# A nanobody against bacterial acyl carrier protein: side chains at a small, acidic helical surface

Acyl carrier protein is a small bacterial protein that carries growing fatty acid chains between enzymes. Its surface poses a two-sided problem for a binder: the helices are rich in glutamate and aspartate, which invite positive charge and hydrogen bonds, yet between these acids lie apolar patches that reward only a close, greasy fit. The binder here is a nanobody, a single antibody domain that reaches its target mainly through three loops, CDR1 to CDR3.

All structures and binding effects below are computed estimates, and only experiments could confirm them.

Target, acyl carrier protein: MADSHIEKRVREIIADQLGIADEDISPQSSFHHDLGADSLDLVELYMALEEEFEIDIPPEVTDELSTVADIIRYIERQPN

Starting nanobody: EVQLVESGGGLVQPGGSLRLSCAASDYIFRSYLMGWYRQAPGKGREFVAAISRSGITGYADSVKGRFTISRDNSKNTVYLQMNSLRAEDTAVYYCAAHRRRRSEPDYWGQGTQVTVSS

Modelled complex:
């Protein structure tokens, strides 16, 4: 299980991109409702995650990636 | 060297439409977040729309539902389709490119004027 490493990196990226404290981020946090991300914030966040984890996040899945936990799960399911 | 070239600006009546284009070099187009900003007279630049390399889009609230950003990977070109134009959309529109972990653009085009006037 490597989810503590992925979760840590995801939280760090979210904190950096949104300018919020790490302790304000939980797996249940919704980006829009709980963390206050606007549309540009989300596009930038997704690109930062793609770069960090060397994955693709197609537009058709982004509606399913509403929370921090959704992002972590998506990354964990990607090949390699 | 210049990496972003805008076109498509002009004079249009309220309710009209325009499509802006931004041609980018292959390196910029494939590696950067592409977007549009605008600057009205006497105001700062404001975000309009952005599109990621994989096609994820974001819009400012003031244009959502009226403007559509899109990309054509075969032409290394980003488009901004502007519908239902209003006088307050009058501005110089800039194509811009961001590094993926930065909010401020690294590169700007020269700008193209959009004027909405009755």
């Amino acid at each position: 299980m490597a989810d503590s490493h992925i979760e840590k990196r995801v939280r760090e990226i979210i904190a950096d991109q949104l300018g919020i404290a790490d302790e304000d981020i939980s797996p249940q946090s919704s980006f829009h409702h709980d963390l206050g991300a606007d549309s540009l914030d989300l596009v930038e966040l997704y690109m930062a995650l793609e770069e960090e984890f060397e994955i693709d996040i197609p537009p058709e899945v982004t509606d399913e990636l509403s929370t921090v936990a959704d992002i972590i799960r998506y990354i964990e399911r990607q090949p390699n | 060297e210049v990496q972003l070239v805008e076109s498509g600006g002009g004079l249009v009546q309220p309710g009209g439409s325009l499509r802006l284009s931004c041609a980018a070099s292959d390196y910029i187009f494939r590696s950067y977040l592409m977007g549009w900003y605008r600057q009205a007279p006497g105001k700062g630049r404001e975000f309009v729309a952005a599109i990621s390399r994989s096609g994820i889009t974001g819009y400012a609230d003031s244009v959502k539902g009226r403007f559509t950003i899109s990309r054509d990977n075969s032409k290394n070109t980003v488009y901004l389709q502007m519908n239902s134009l209003r006088a307050e959309d009058t501005a110089v529109y800039y194509c811009a490119a961001h590094r993926r972990r930065r909010s401020e653009p690294d590169y700007w085009g020269q700008g193209t004027q959009v004027t909405v006037s009755s």

Residues are numbered sequentially along each chain as shown, not by an antibody scheme. In the starting model, the binder's Leu33 (CDR1) lies against the target's Val43 and Met47, and framework Phe47 against Leu40. In CDR2, Ile56 sits among Tyr46, Ile57, Pro59 and Thr62, Ser54 hydrogen-bonds to Glu50 and to the backbone of Ile57, and the backbone of Tyr59 hydrogen-bonds to Ser39. In CDR3, Arg100 rests on Glu51. Each round is judged against the reference, the best design so far.

## 1. Isoleucine 56 to tyrosine

The mutation is isoleucine 56 to tyrosine in CDR2. In the reference, Ile56 fills an apolar site formed by the target's Tyr46, Ile57, Pro59 and Thr62. For Tyr56 on the target, a plain impairment is probable, and the reference stands. The model finds no reliable placement for the variant. Tyrosine's added bulk and polar hydroxyl probably suit this site poorly.

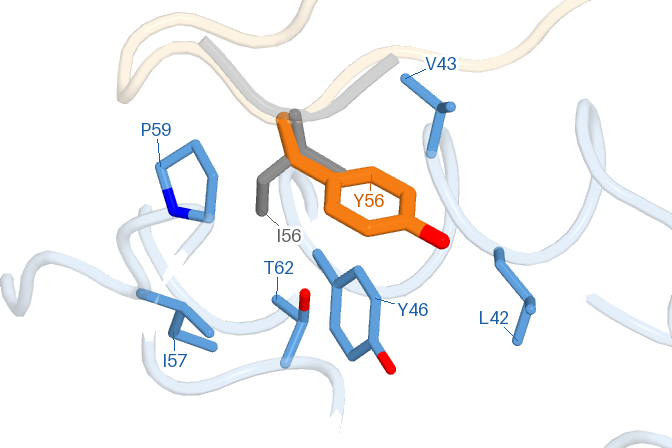
Isoleucine 56 to tyrosine, with the old side chain in gray, the new one in orange and target residues, including Tyr46, Ile57, Pro59 and Thr62, in blue. Each close-up shows one of several predicted models, with close polar atoms joined by dashes; a bond that most other predictions lack is treated as absent in the text.

## 2. Threonine 57 to leucine and arginine 101 to leucine

Two mutations come together: threonine 57 to leucine in CDR2 and arginine 101 to leucine in CDR3. Thr57 only grazes the target's Ser39 and Val43, and Arg101 does little more at Gln17. With both applied, binding is presumably reduced, clearly though not drastically, so the reference is kept. No dependable pose emerges. Both changes remove polar groups, a possible cause, but the pair cannot be separated.

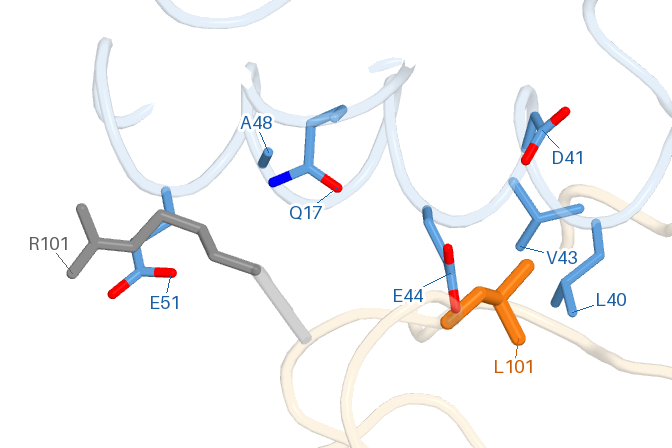
Arginine 101 to leucine, laid onto the earlier design's pose, near target residues Gln17, Glu44, Ala48 and Glu51.

## 3. Glycine 55 to valine and arginine 101 to histidine

This round joins glycine 55 to valine in CDR2 with arginine 101 to histidine in CDR3. Gly55 lightly touches the target's Pro59, and Arg101 lightly touches Gln17. The model suggests that the pair leaves affinity plainly lower than before, and the reference is unchanged. The variant's position on the target is uncertain. Valine adds bulk where glycine has no side chain, which may hurt, though neither mutation is tested alone.

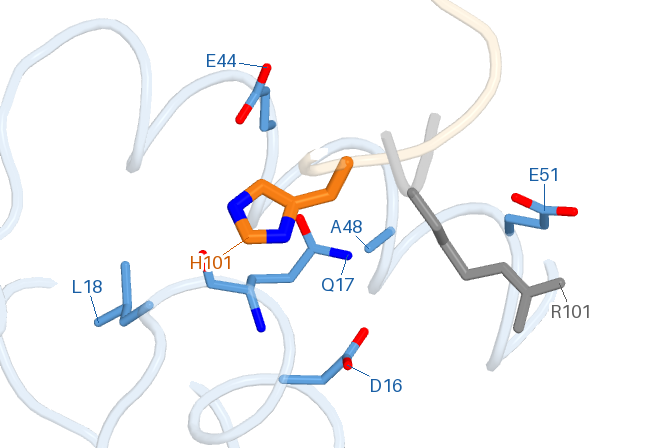
Arginine 101 to histidine, laid onto the earlier design's pose, near target residues Gln17, Glu44, Ala48 and Glu51.

## 4. Leucine 33 to phenylalanine and serine 52 to leucine

The mutations are leucine 33 to phenylalanine in CDR1 and serine 52 to leucine in CDR2. Leu33 is in firm contact with the target's Val43 and Met47, while Ser52 only brushes the same two residues. For this pair on the target, a large impairment is probable, and the reference stays. The modelled complex has no trustworthy arrangement. Together the new side chains add bulk towards the same two residues, perhaps more than fits there.

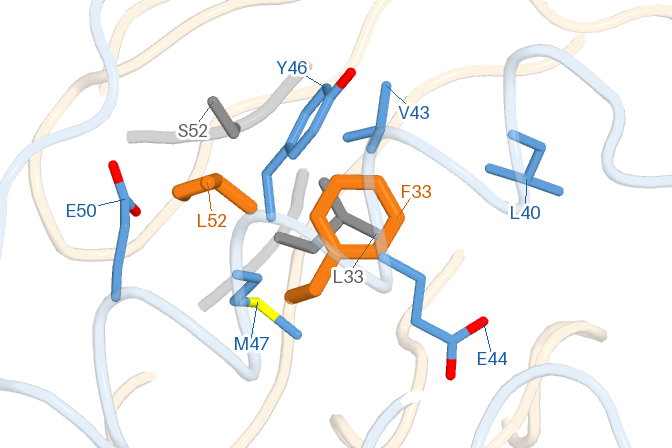
Leucine 33 to phenylalanine and serine 52 to leucine, with target residues Val43, Tyr46 and Met47.

## 5. Leucine 33 to lysine

Here leucine 33 becomes lysine, alone. The residue replaced is the CDR1 leucine seated on the target's Val43 and Met47. With lysine 33 applied, binding is presumably much reduced, and the reference is retained. Once more the model cannot place the variant with confidence. The likely reason is that a charged side chain is poorly matched to the apolar surfaces of Val43 and Met47.

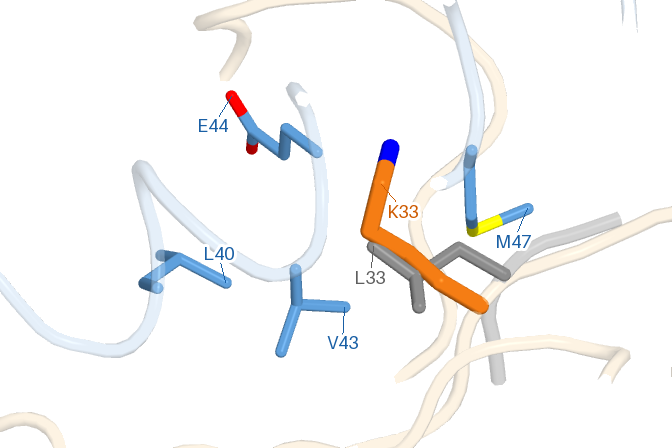
Leucine 33 to lysine, with target residues Leu40, Val43, Glu44 and Met47.

## 6. Serine 52 to lysine and glycine 55 to tyrosine

Both mutations fall in CDR2: serine 52 to lysine and glycine 55 to tyrosine. Ser52 makes slight contact with the target's Val43 and Met47, and Gly55 with Pro59. The model suggests that the pair leaves affinity far lower than before, so the reference does not move. No convincing pose results. Lysine brings charge towards apolar residues and tyrosine brings bulk to a glycine position; either could be costly, and the round does not say which is.

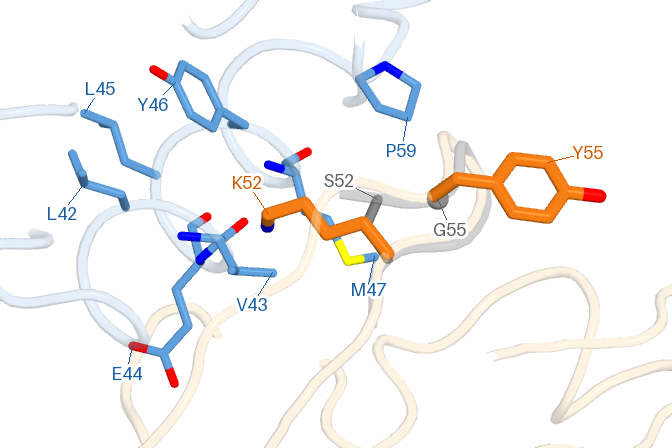
Serine 52 to lysine and glycine 55 to tyrosine, laid onto the earlier design's pose, with target residues Val43, Met47 and Pro59.

## 7. Arginine 53 to asparagine

The mutation is arginine 53 to asparagine in CDR2. Arg53 sits at the edge of the interface, with only marginal contact to the target's Met47 and Glu50. For Asn53 on the target, the probable result is a wash, and the reference is kept. Asparagine retains a faint contact with Glu50 and loses the one with Met47. With so little engaged at the outset, there is probably little to lose.

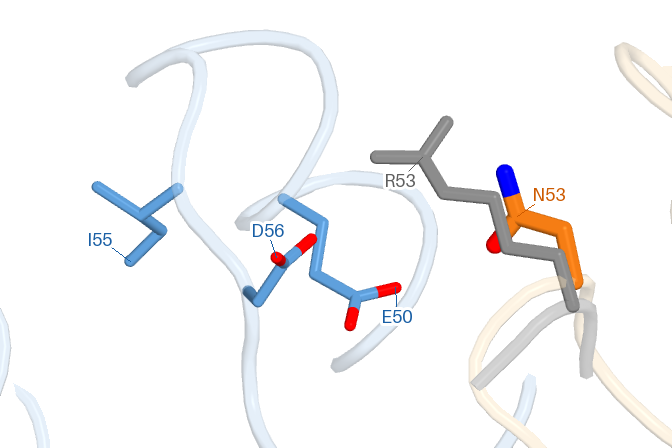
Arginine 53 to asparagine, with target residues Glu50, Ile55 and Asp56.

## 8. Arginine 101 to histidine and proline 105 to arginine

Two CDR3 mutations are combined: arginine 101 to histidine and proline 105 to arginine. Arg101 just reaches the target's Gln17, and Pro105 has no steady contact. With both applied, binding is presumably enhanced, by a clear margin, and this design becomes the reference. His101 now lies against Ile13 and Ala48 and hydrogen-bonds to Glu52, whereas Arg105 still has no steady contact. Histidine's ring can both pack and hydrogen-bond, a plausible source of the gain, but no variant isolates it from Arg105.

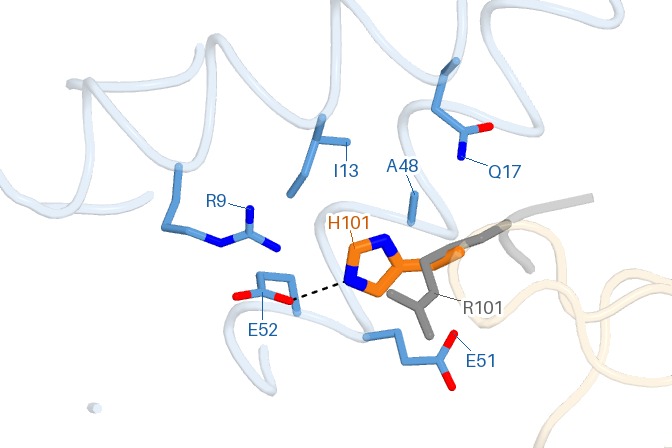
Arginine 101 to histidine, with target residues Ile13, Gln17, Ala48, Glu51 and Glu52.

## 9. Leucine 33 to glutamine

Leucine 33 is mutated to glutamine. In the new reference, Leu33 contacts the target's Glu44 as well as Val43 and Met47. The model suggests that glutamine 33 leaves affinity far lower than before, and the reference stands. The variant has no well-defined pose. Glutamine is uncharged but polar, so the apolar match to Val43 and Met47 is probably what suffers.

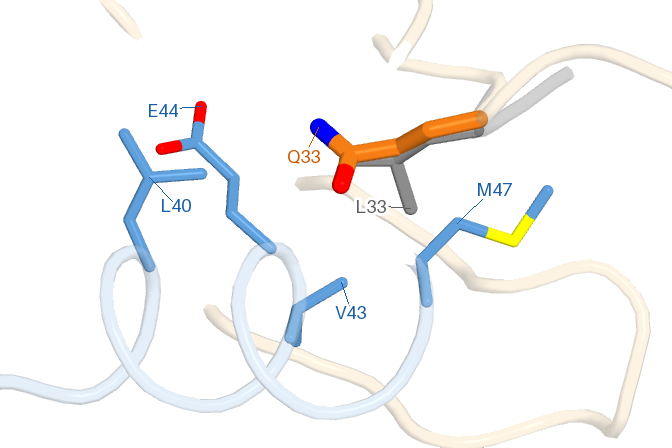
Leucine 33 to glutamine, with target residues Leu40, Val43, Glu44 and Met47.

## 10. Isoleucine 56 to leucine

The mutation is isoleucine 56 to leucine, a change of shape between side chains of equal size. Ile56 still occupies the site lined by the target's Tyr46, Ile57, Pro59 and Thr62. For Leu56 on the target, a large impairment is probable, and the reference is unchanged. Leu56 keeps its neighbours except Ile57. The site thus seems sensitive to where the side chain branches, although one lost contact hardly accounts for so large a drop.

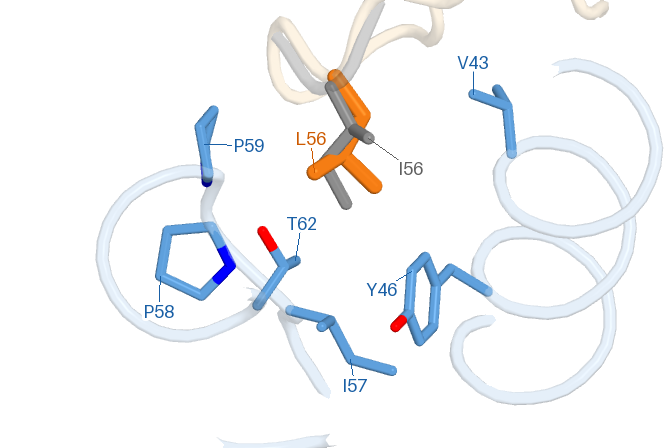
Isoleucine 56 to leucine, with target residues Tyr46, Ile57, Pro59 and Thr62.

## 11. Arginine 53 to proline

Arginine 53 is mutated to proline. In this reference, Arg53 forms a salt bridge with the target's Glu50. With proline 53 applied, binding is presumably enhanced, again clearly, and the design is carried forward as the reference. The salt bridge disappears, and Pro53 rests on Met47 instead. His101 also gains contact with Met47 and Glu51, including a hydrogen bond to Glu51. Proline's apolar ring suits Met47, and these gains probably outweigh the lost charge pair.

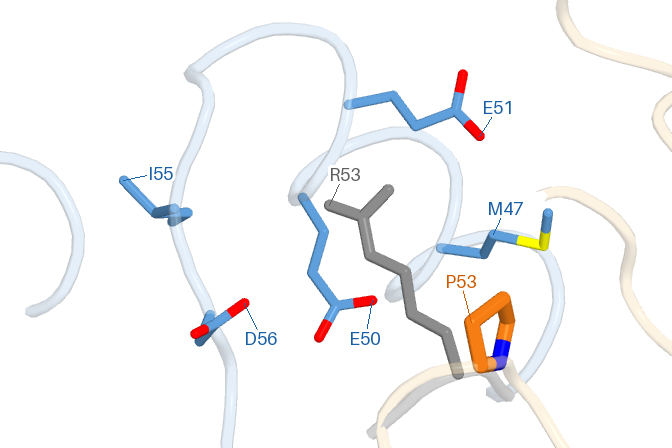
Arginine 53 to proline, with target residues Met47, Glu50 and Glu51.

## 12. Arginine 102 to histidine

The mutation is arginine 102 to histidine in CDR3. Arg102 holds a salt bridge with the target's Glu51. The model suggests that histidine 102 leaves affinity plainly lower than before, and the reference is retained. His102 keeps only a hydrogen bond to Glu51, and neighbouring His101 loses its contacts with Met47 and Ala48 and its own hydrogen bond to Glu51. Histidine carries positive charge less reliably than arginine, which probably weakens the pairing with this acid.

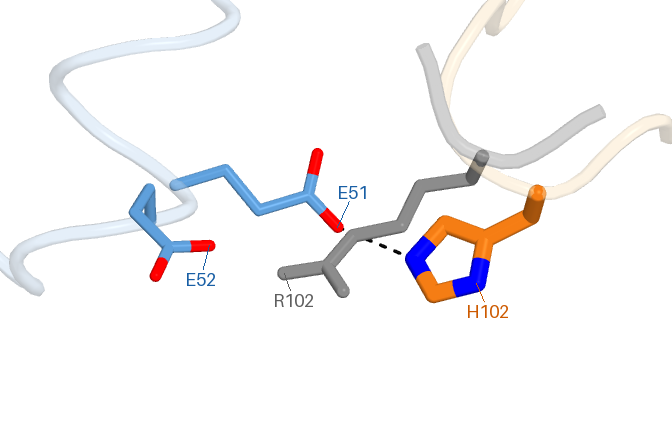
Arginine 102 to histidine, with target residues Glu51 and Glu52.

## 13. Isoleucine 56 to phenylalanine

Isoleucine 56 is mutated to phenylalanine. The residue replaced touches the target's Tyr46, Ile57, Pro59 and Thr62. For Phe56 on the target, a large impairment is probable, and the reference stays. Phe56 keeps all four contacts and adds Val43 and Glu50, so the contacts alone do not explain the result. The larger aromatic ring may fit only at a strain that a list of neighbours does not reveal.

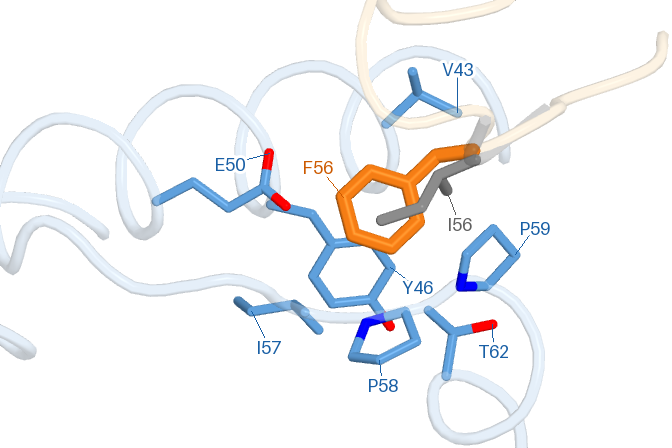
Isoleucine 56 to phenylalanine, with target residues Val43, Tyr46, Glu50, Ile57, Pro59 and Thr62.

## 14. Serine 52 to isoleucine and tyrosine 59 to serine

Two CDR2 mutations are paired: serine 52 to isoleucine and tyrosine 59 to serine. Ser52 barely meets the target's Val43, while Tyr59 hydrogen-bonds to Ser39 through its backbone. With both applied, binding is presumably enhanced, plainly so, and the design becomes the reference. Ile52 settles against Val43, Tyr46 and Met47, Leu33 gains Leu40, and Pro53 gives up Met47. The backbone bond at 59 persists. An apolar side chain suits the patch around Ile52, a likely contribution, though the share due to Ser59 is unknown.

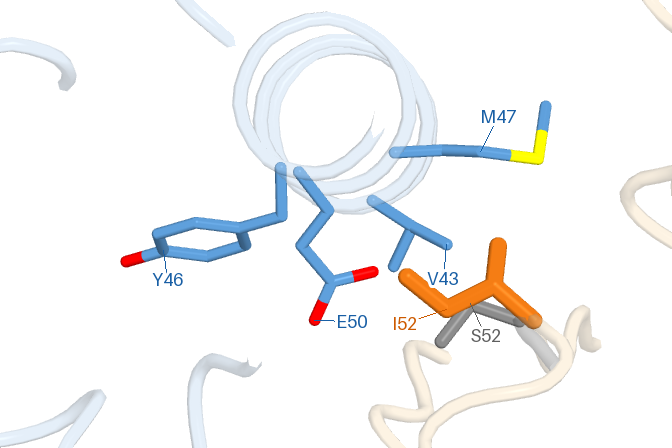
Serine 52 to isoleucine, with target residues Val43, Tyr46, Met47 and Glu50.

## 15. Glycine 55 to proline

Glycine 55 is mutated to proline, alone. Gly55 makes only passing contact with the target's Pro59. The model suggests that proline 55 leaves affinity far lower than before, and the reference stands. Pro55 rests firmly on Pro59, but contacts vanish elsewhere: Leu33 and His101 both lose Met47, and Arg100 loses its salt bridge with Glu44. Proline is much more rigid than glycine, so the loop may no longer allow the rest of the interface to settle.

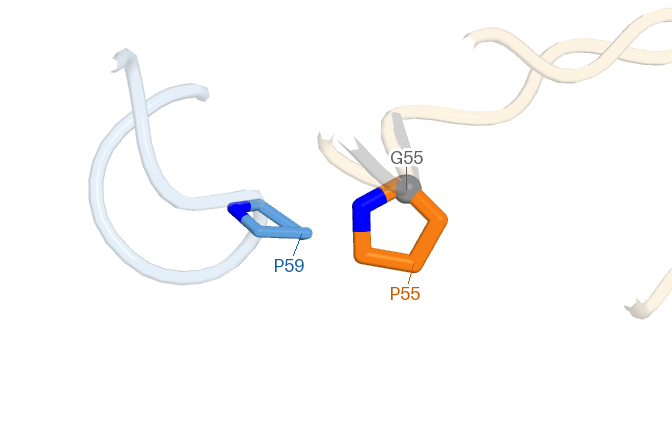
Glycine 55 to proline, with target residue Pro59.

## 16. Isoleucine 52 to proline and isoleucine 56 to proline

Both CDR2 isoleucines, 52 and 56, are mutated to proline. Ile52 contacts the target's Val43, Tyr46 and Met47, and Ile56 contacts Tyr46, Ile57, Pro59 and Thr62. For this pair on the target, a large impairment is probable, and the reference is kept. The model offers no reliable pose. Proline is smaller and more rigid than isoleucine, so both apolar contacts are probably compromised, in proportions the round cannot divide.

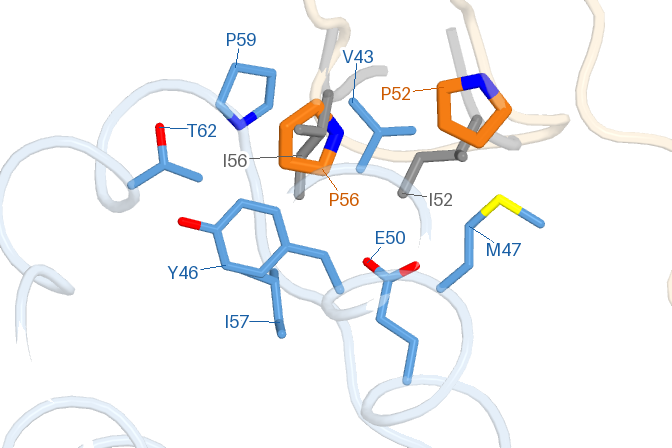
Isoleucine 52 to proline and isoleucine 56 to proline, with target residues Val43, Tyr46, Met47, Ile57, Pro59 and Thr62.

## 17. Leucine 33 to tyrosine and glycine 55 to glutamine

The mutations are leucine 33 to tyrosine and glycine 55 to glutamine. Leu33 touches the target's Leu40, Val43, Glu44 and Met47, and Gly55 skims Pro59. With both applied, binding is presumably much reduced, and the reference remains. Tyr33 gains a hydrogen bond to Glu44 but loses Val43, and Gln55 lies on Pro59. Ile52 also loses Val43, and His101 loses Met47 and its hydrogen bond to Glu51. Tyrosine's size and polarity may disturb the apolar patch, but Gln55 could share the blame.

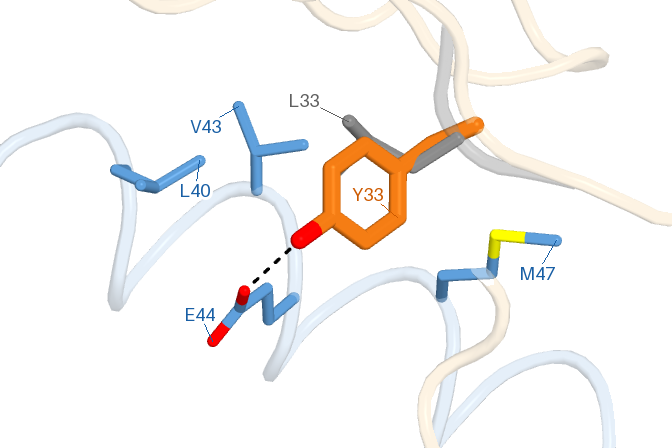
Leucine 33 to tyrosine, with target residues Leu40, Val43, Glu44 and Met47.

## The resulting design

The best design is the one set in round 14. It differs from the start by Ile52, Pro53, Ser59, His101 and Arg105, and its predicted binding is far better.

Final nanobody: EVQLVESGGGLVQPGGSLRLSCAASDYIFRSYLMGWYRQAPGKGREFVAAIIPSGITGSADSVKGRFTISRDNSKNTVYLQMNSLRAEDTAVYYCAAHRRHRSERDYWGQGTQVTVSS

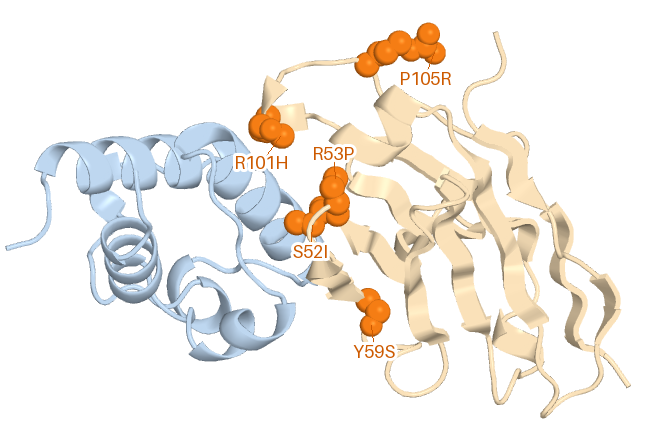
The whole final complex, with the target in pale blue, the binder in pale orange and the side chains that differ from the start as orange spheres.

## What this target wants from a binder

The predictions favor an apolar core flanked by positive charge. At position 33 they favor leucine against Leu40, Val43 and Met47: lysine and glutamine each fare far worse alone, as do phenylalanine and tyrosine within pairs. Position 56 favors isoleucine specifically, since leucine, phenylalanine and tyrosine all lose ground even where contacts survive. At 52, isoleucine appears in a favorable pair, whereas leucine, lysine and proline appear only in unfavorable ones. Proline at 53 is favored on its own, over Met47.

Around the acids, arginine at 102 is preferred to histidine for pairing with Glu51, and in the final model Arg99 and Arg100 form salt bridges with Glu51 and Glu44. Histidine at 101 contacts Met47, Ala48 and Glu51, though its benefit is seen only alongside Arg105, and it did not rescue the pair with Val55. The hydrogen bond to Ser39 comes from the backbone at 59, so it does not require tyrosine there.

What the predictions advise against is polarity or charge at 33, any reshaping of Ile56, and a side chain at 55. Proline there is strongly unfavorable alone, and valine, tyrosine and glutamine all occur in losing pairs. New contacts, as Phe56 and Pro55 show, do not guarantee a better predicted binder.